User: The target is Helicobacter pylori beta-lactamase: MAEPNPEELFDLGMLSYDKQDFSKARKYFEKACGLNNGGGCGALGYLYDNGEGVEENLIKATQFYSKACGLKDGGGCFNLGRLYYFGEGVEKNLTKASQYFSKACGLNNSGGCGALGMQYEYGQGVKKNLIKATQFYSKACDLNNGRGCKNLGTLYYNGKGVEKDLTKADQYISKACKLGDQEACEALKEK
The starting binder is: MFRERLADRFLRRFRRRVRRARRRGDKNAFTLADFPFVLYFLSVLDGEPPDEELREDFREYFE
Where do they meet?

Model: The binder's first helix runs past target Y46, D49 and E88, and its second faces target F78, F86 and M118. All structures and outcomes here are computed, not measured.

User: Binder F37 touches target Y85, M118, Q119 and Y122. Does F37->L enhance binding?

Model: No, predicted binding falls sharply. Leucine keeps Y85 and M118 but loses Q119 and Y122, probably lacking the ring's reach.

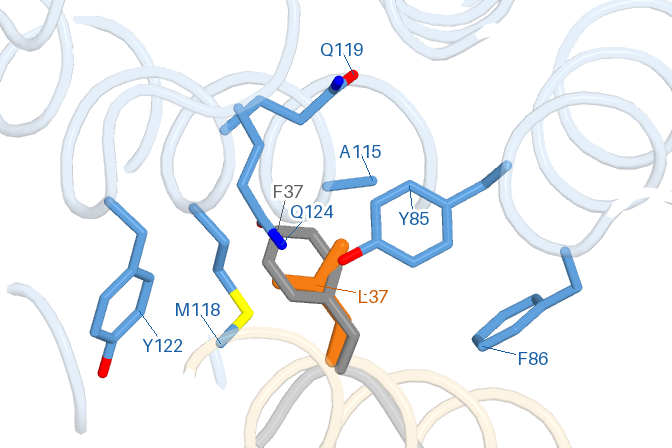
F37->L near target Y85, M118, Q119 and Y122, with the old side chain gray, the new one orange and target residues blue. Here and below, any dashes link polar atoms that lie close in one sampled model; some don't hold up in repeat predictions, and the text doesn't count them.

User: Binder F10 contacts target R82 and F86, while Y40 lies against target M118 and R147 and hydrogen-bonds to G111, A115 and N145. Would F10->L + Y40->E bind better or worse than the baseline?

Model: Far worse, by prediction. No reliable binding arrangement emerges. Removing two interface rings may be responsible, but their effects are not separated.

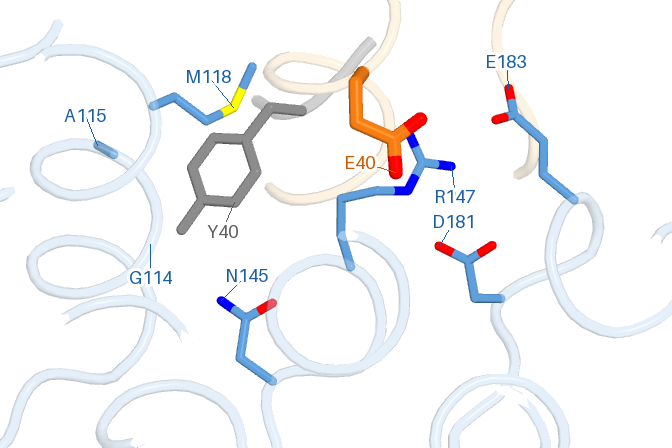
Y40->E near target A115, M118, N145 and R147, overlaid on the earlier pose.

User: Binder F2 sits among target M14, Y17, F29, A43 and Y46. True or false: F2->Q + F37->L weakens binding.

Model: True, it is predicted to be much weaker, and its placement is uncertain. F37->L is already costly alone, so the effect of polar glutamine in this greasy pocket is unclear.

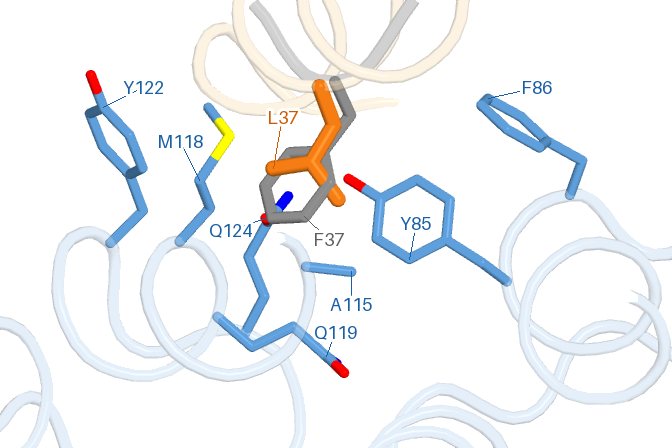
F37->L near target Y85, M118, Q119 and Y122.

User: Binder R5 forms a salt bridge with target E52. Where does F2->M + R5->E stand?

Model: Far behind the baseline in predicted binding, with no dependable pose. Glutamate may repel E52, though the pocket residue changes too.

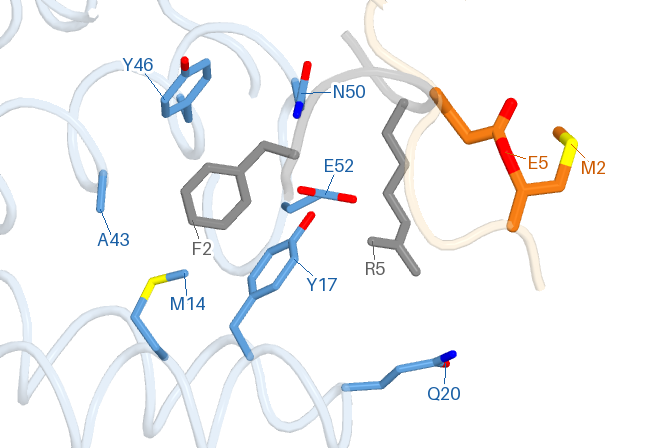
F2->M + R5->E near target M14, Y17, Y46 and E52, overlaid on the earlier pose.

User: Binder R3 has no stable target contact. How does R3->E stack up?

Model: Ahead in predicted binding, so it becomes the baseline. E3 hydrogen-bonds to target Y46, plausibly because a carboxylate is a good acceptor for the tyrosine hydroxyl.

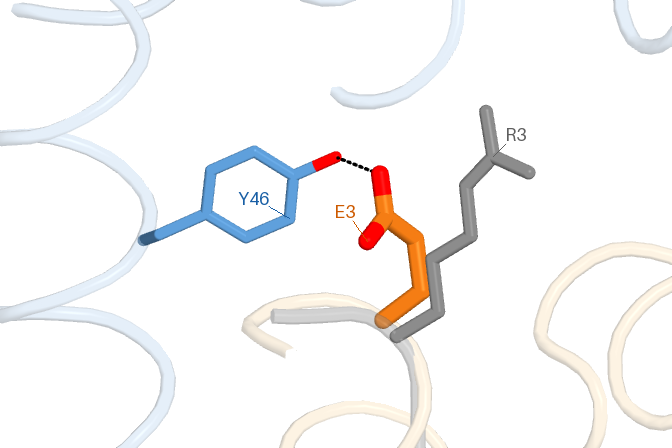
R3->E near target Y46.

User: Binder L39 only grazes target R147. Does L39->R enhance binding?

Model: No, it greatly reduces predicted binding. Arginine gains a salt bridge with target E183 but sits near the positive R147, and repulsion may outweigh that gain.

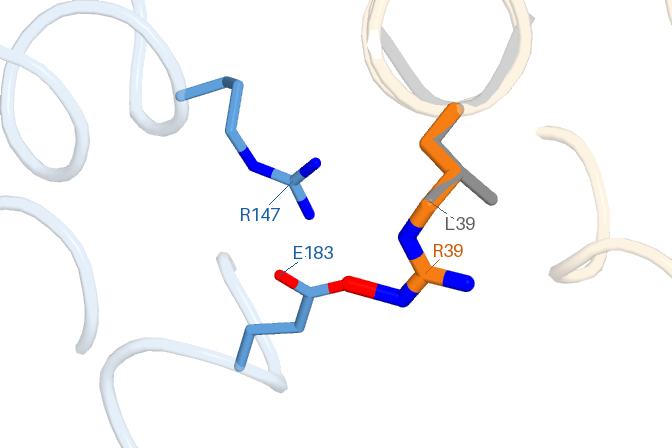
L39->R near target R147 and E183.

User: Binder L6 touches target Y46, D49 and R82, while L45 has no lasting contact. Would L6->V + L45->Y bind better or worse?

Model: Better, by prediction, and both substitutions join E3 in the baseline. V6 keeps Y46 and D49 but releases R82. Y45 rests against target F78 and R82 and hydrogen-bonds to N79 and R82. Those contacts may explain the gain, though neither substitution is isolated.

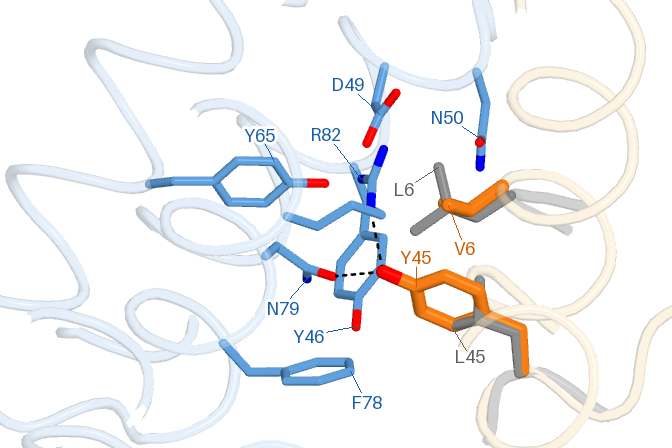
L6->V + L45->Y near target Y46, D49, F78, N79 and R82.

User: Binder F2 fills its pocket, and A7 has no regular target partner. True or false: F2->M + A7->I weakens binding.

Model: True, predicted binding is much weaker. M2 loses target F29 and a backbone hydrogen bond to N50, while I7 gains nothing. These modest changes do not readily explain so large a drop.

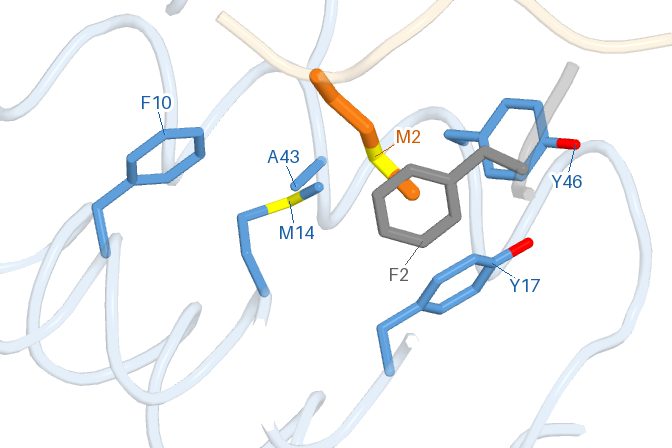
F2->M near target M14, Y17, A43 and Y46, with the old binder overlaid on the new pose.

User: Binder R13 forms salt bridges with target D49, E56 and E88. Where does R13->L stand?

Model: Behind the baseline in predicted binding. Leucine merely brushes E88. This acidic cluster probably needs a long, positive side chain.

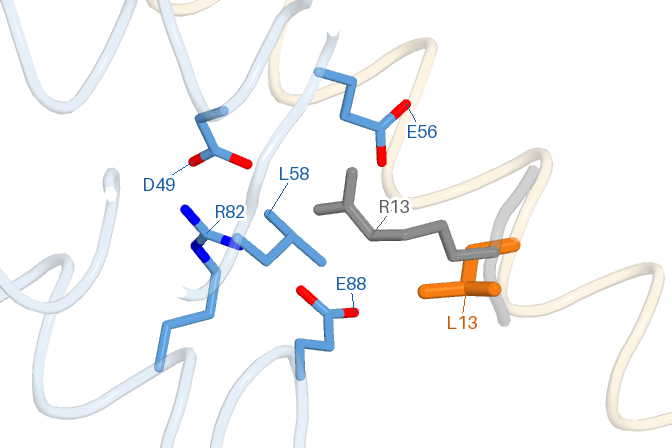
R13->L near target D49, E56 and E88.

User: Binder Y40 hydrogen-bonds to target N145 and the backbone of G111 and A115. How does Y40->E alone stack up?

Model: It trails in predicted binding. Glutamate keeps the N145 bond and touches target G114, M118 and R147, but loses G111 and A115. It probably cannot replace tyrosine's reach and hydrogen-donating hydroxyl.

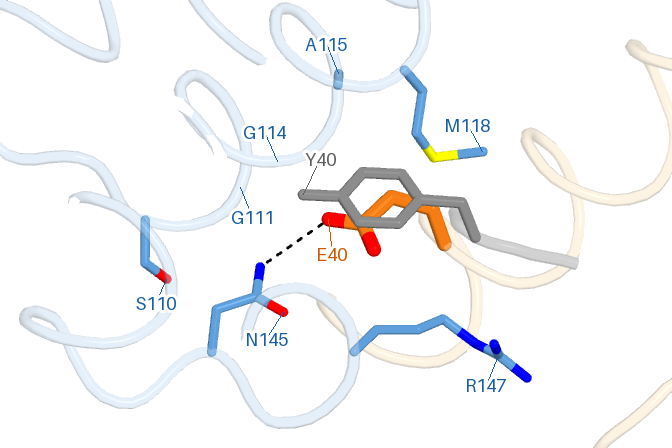
Y40->E near target G111, A115, M118, N145 and R147.

User: Binder V38 leans against target F86. Does V38->S enhance binding?

Model: No, predicted binding drops steeply. Serine hardly reaches F86, suggesting that this ring needs nonpolar cover.

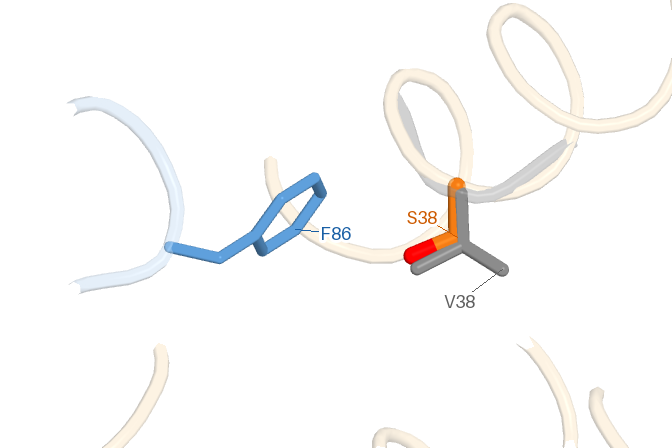
V38->S near target F86.

User: With binder F2 in its pocket and L39 skimming target R147, would F2->M + L39->R bind better or worse?

Model: Worse, by prediction. M2 loses target M14 and F29, and R39 again pairs with E183 while nearing R147. The earlier loss with L39->R alone makes arginine a likely contributor.

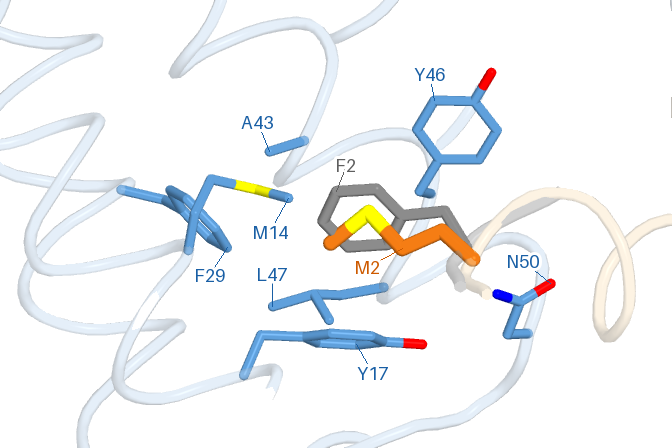
F2->M near target M14, Y17, F29, A43 and Y46.

User: Binder R17 forms a salt bridge with target E88, and A33 nestles against target Y122 and Q124. True or false: R17->L + A33->K weakens binding.

Model: True, it is expected to be far weaker. L17 touches E88 without the charge pairing, while K33 loses Y122 and scarcely meets Q124. Either change could be responsible.

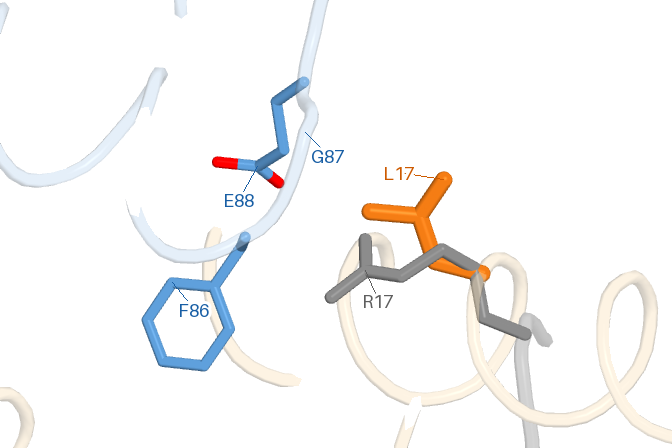
R17->L near target F86, G87 and E88.

User: Binder E3 now rests against target Y46, and Y45 hydrogen-bonds to target N79 and R82. Where does E3->K + Y45->F stand?

Model: Behind the baseline in predicted binding. K3 loses Y46, while F45 still touches target F78 and R82 but has no hydroxyl for hydrogen bonding. Both losses may matter.

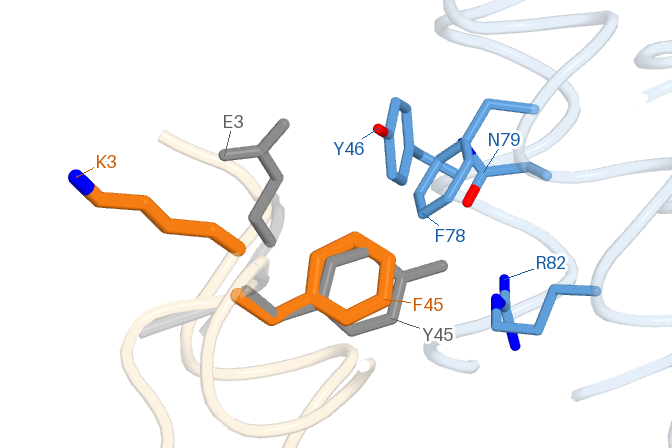
E3->K + Y45->F near target Y46, F78, N79 and R82.

User: Binder V44 contacts target F78 and G111. How does V44->L stack up?

Model: Far behind in predicted binding. Leucine keeps F78 but loses G111, perhaps because its longer shape fits poorly so close to the target's backbone.

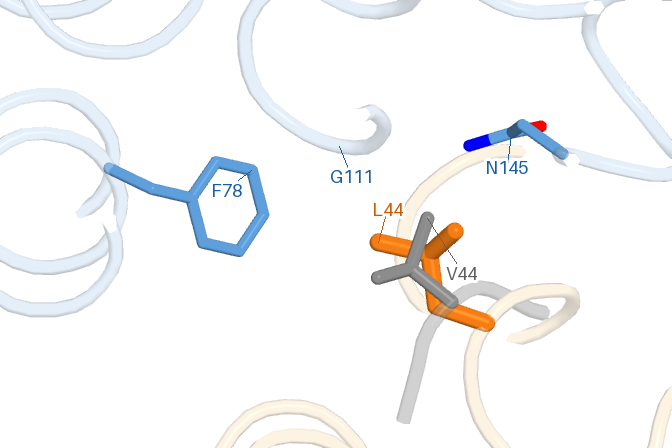
V44->L near target F78, G111 and N145.

User: Binder F2 contacts target M14, Y17, F29, A43 and Y46. Does F2->M alone enhance binding?

Model: No, predicted binding is about the same, and the baseline keeps F2. Methionine retains all those contacts, probably because it is flexible and nonpolar. This suggests that the losses in its earlier pairings come from R5->E, A7->I and L39->R, or from the combinations.

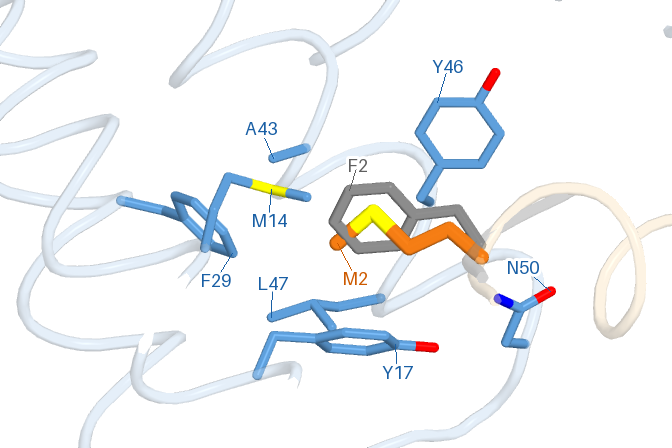
F2->M near target M14, Y17, F29, A43 and Y46.

User: Which design comes out best?

Model: The one carrying R3->E + L6->V + L45->Y, which is confidently modelled and predicted to bind better than the start: MFEERVADRFLRRFRRRVRRARRRGDKNAFTLADFPFVLYFLSVYDGEPPDEELREDFREYFE

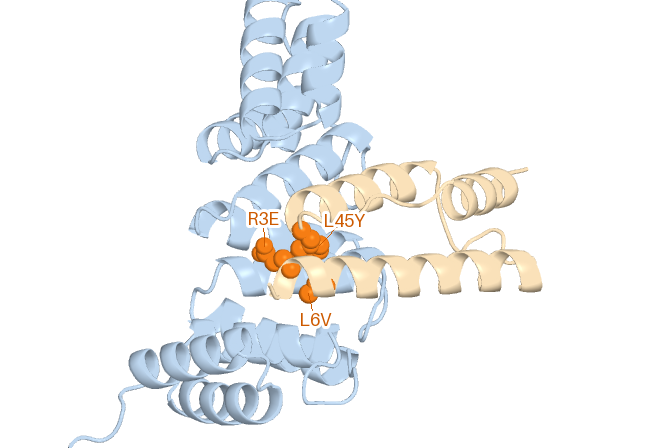
The final complex, with the target pale blue, the binder pale orange and side chains that differ from the start as orange spheres.

User: What does this target want from a binder?

Model: On the binder's first helix, the predictions favor phenylalanine or methionine at 2 for the pocket around target Y17, glutamate at 3 beside target Y46, and arginine at 13 for the acidic cluster. Keeping R5 and R17 opposite target glutamates also looks prudent, though they are changed only in pairs.

On the second helix, they favor aromatic F37 and Y40 around target M118, with valine at 38 against target F86 and at 44 beside target G111. Tyrosine at 45, introduced together with valine at 6, adds ring contact and hydrogen bonds around target R82.

They disfavor shrinking the rings at 37 and 40, removing the charge at 13, placing serine at 38 or leucine at 44, and putting arginine at 39 next to target R147.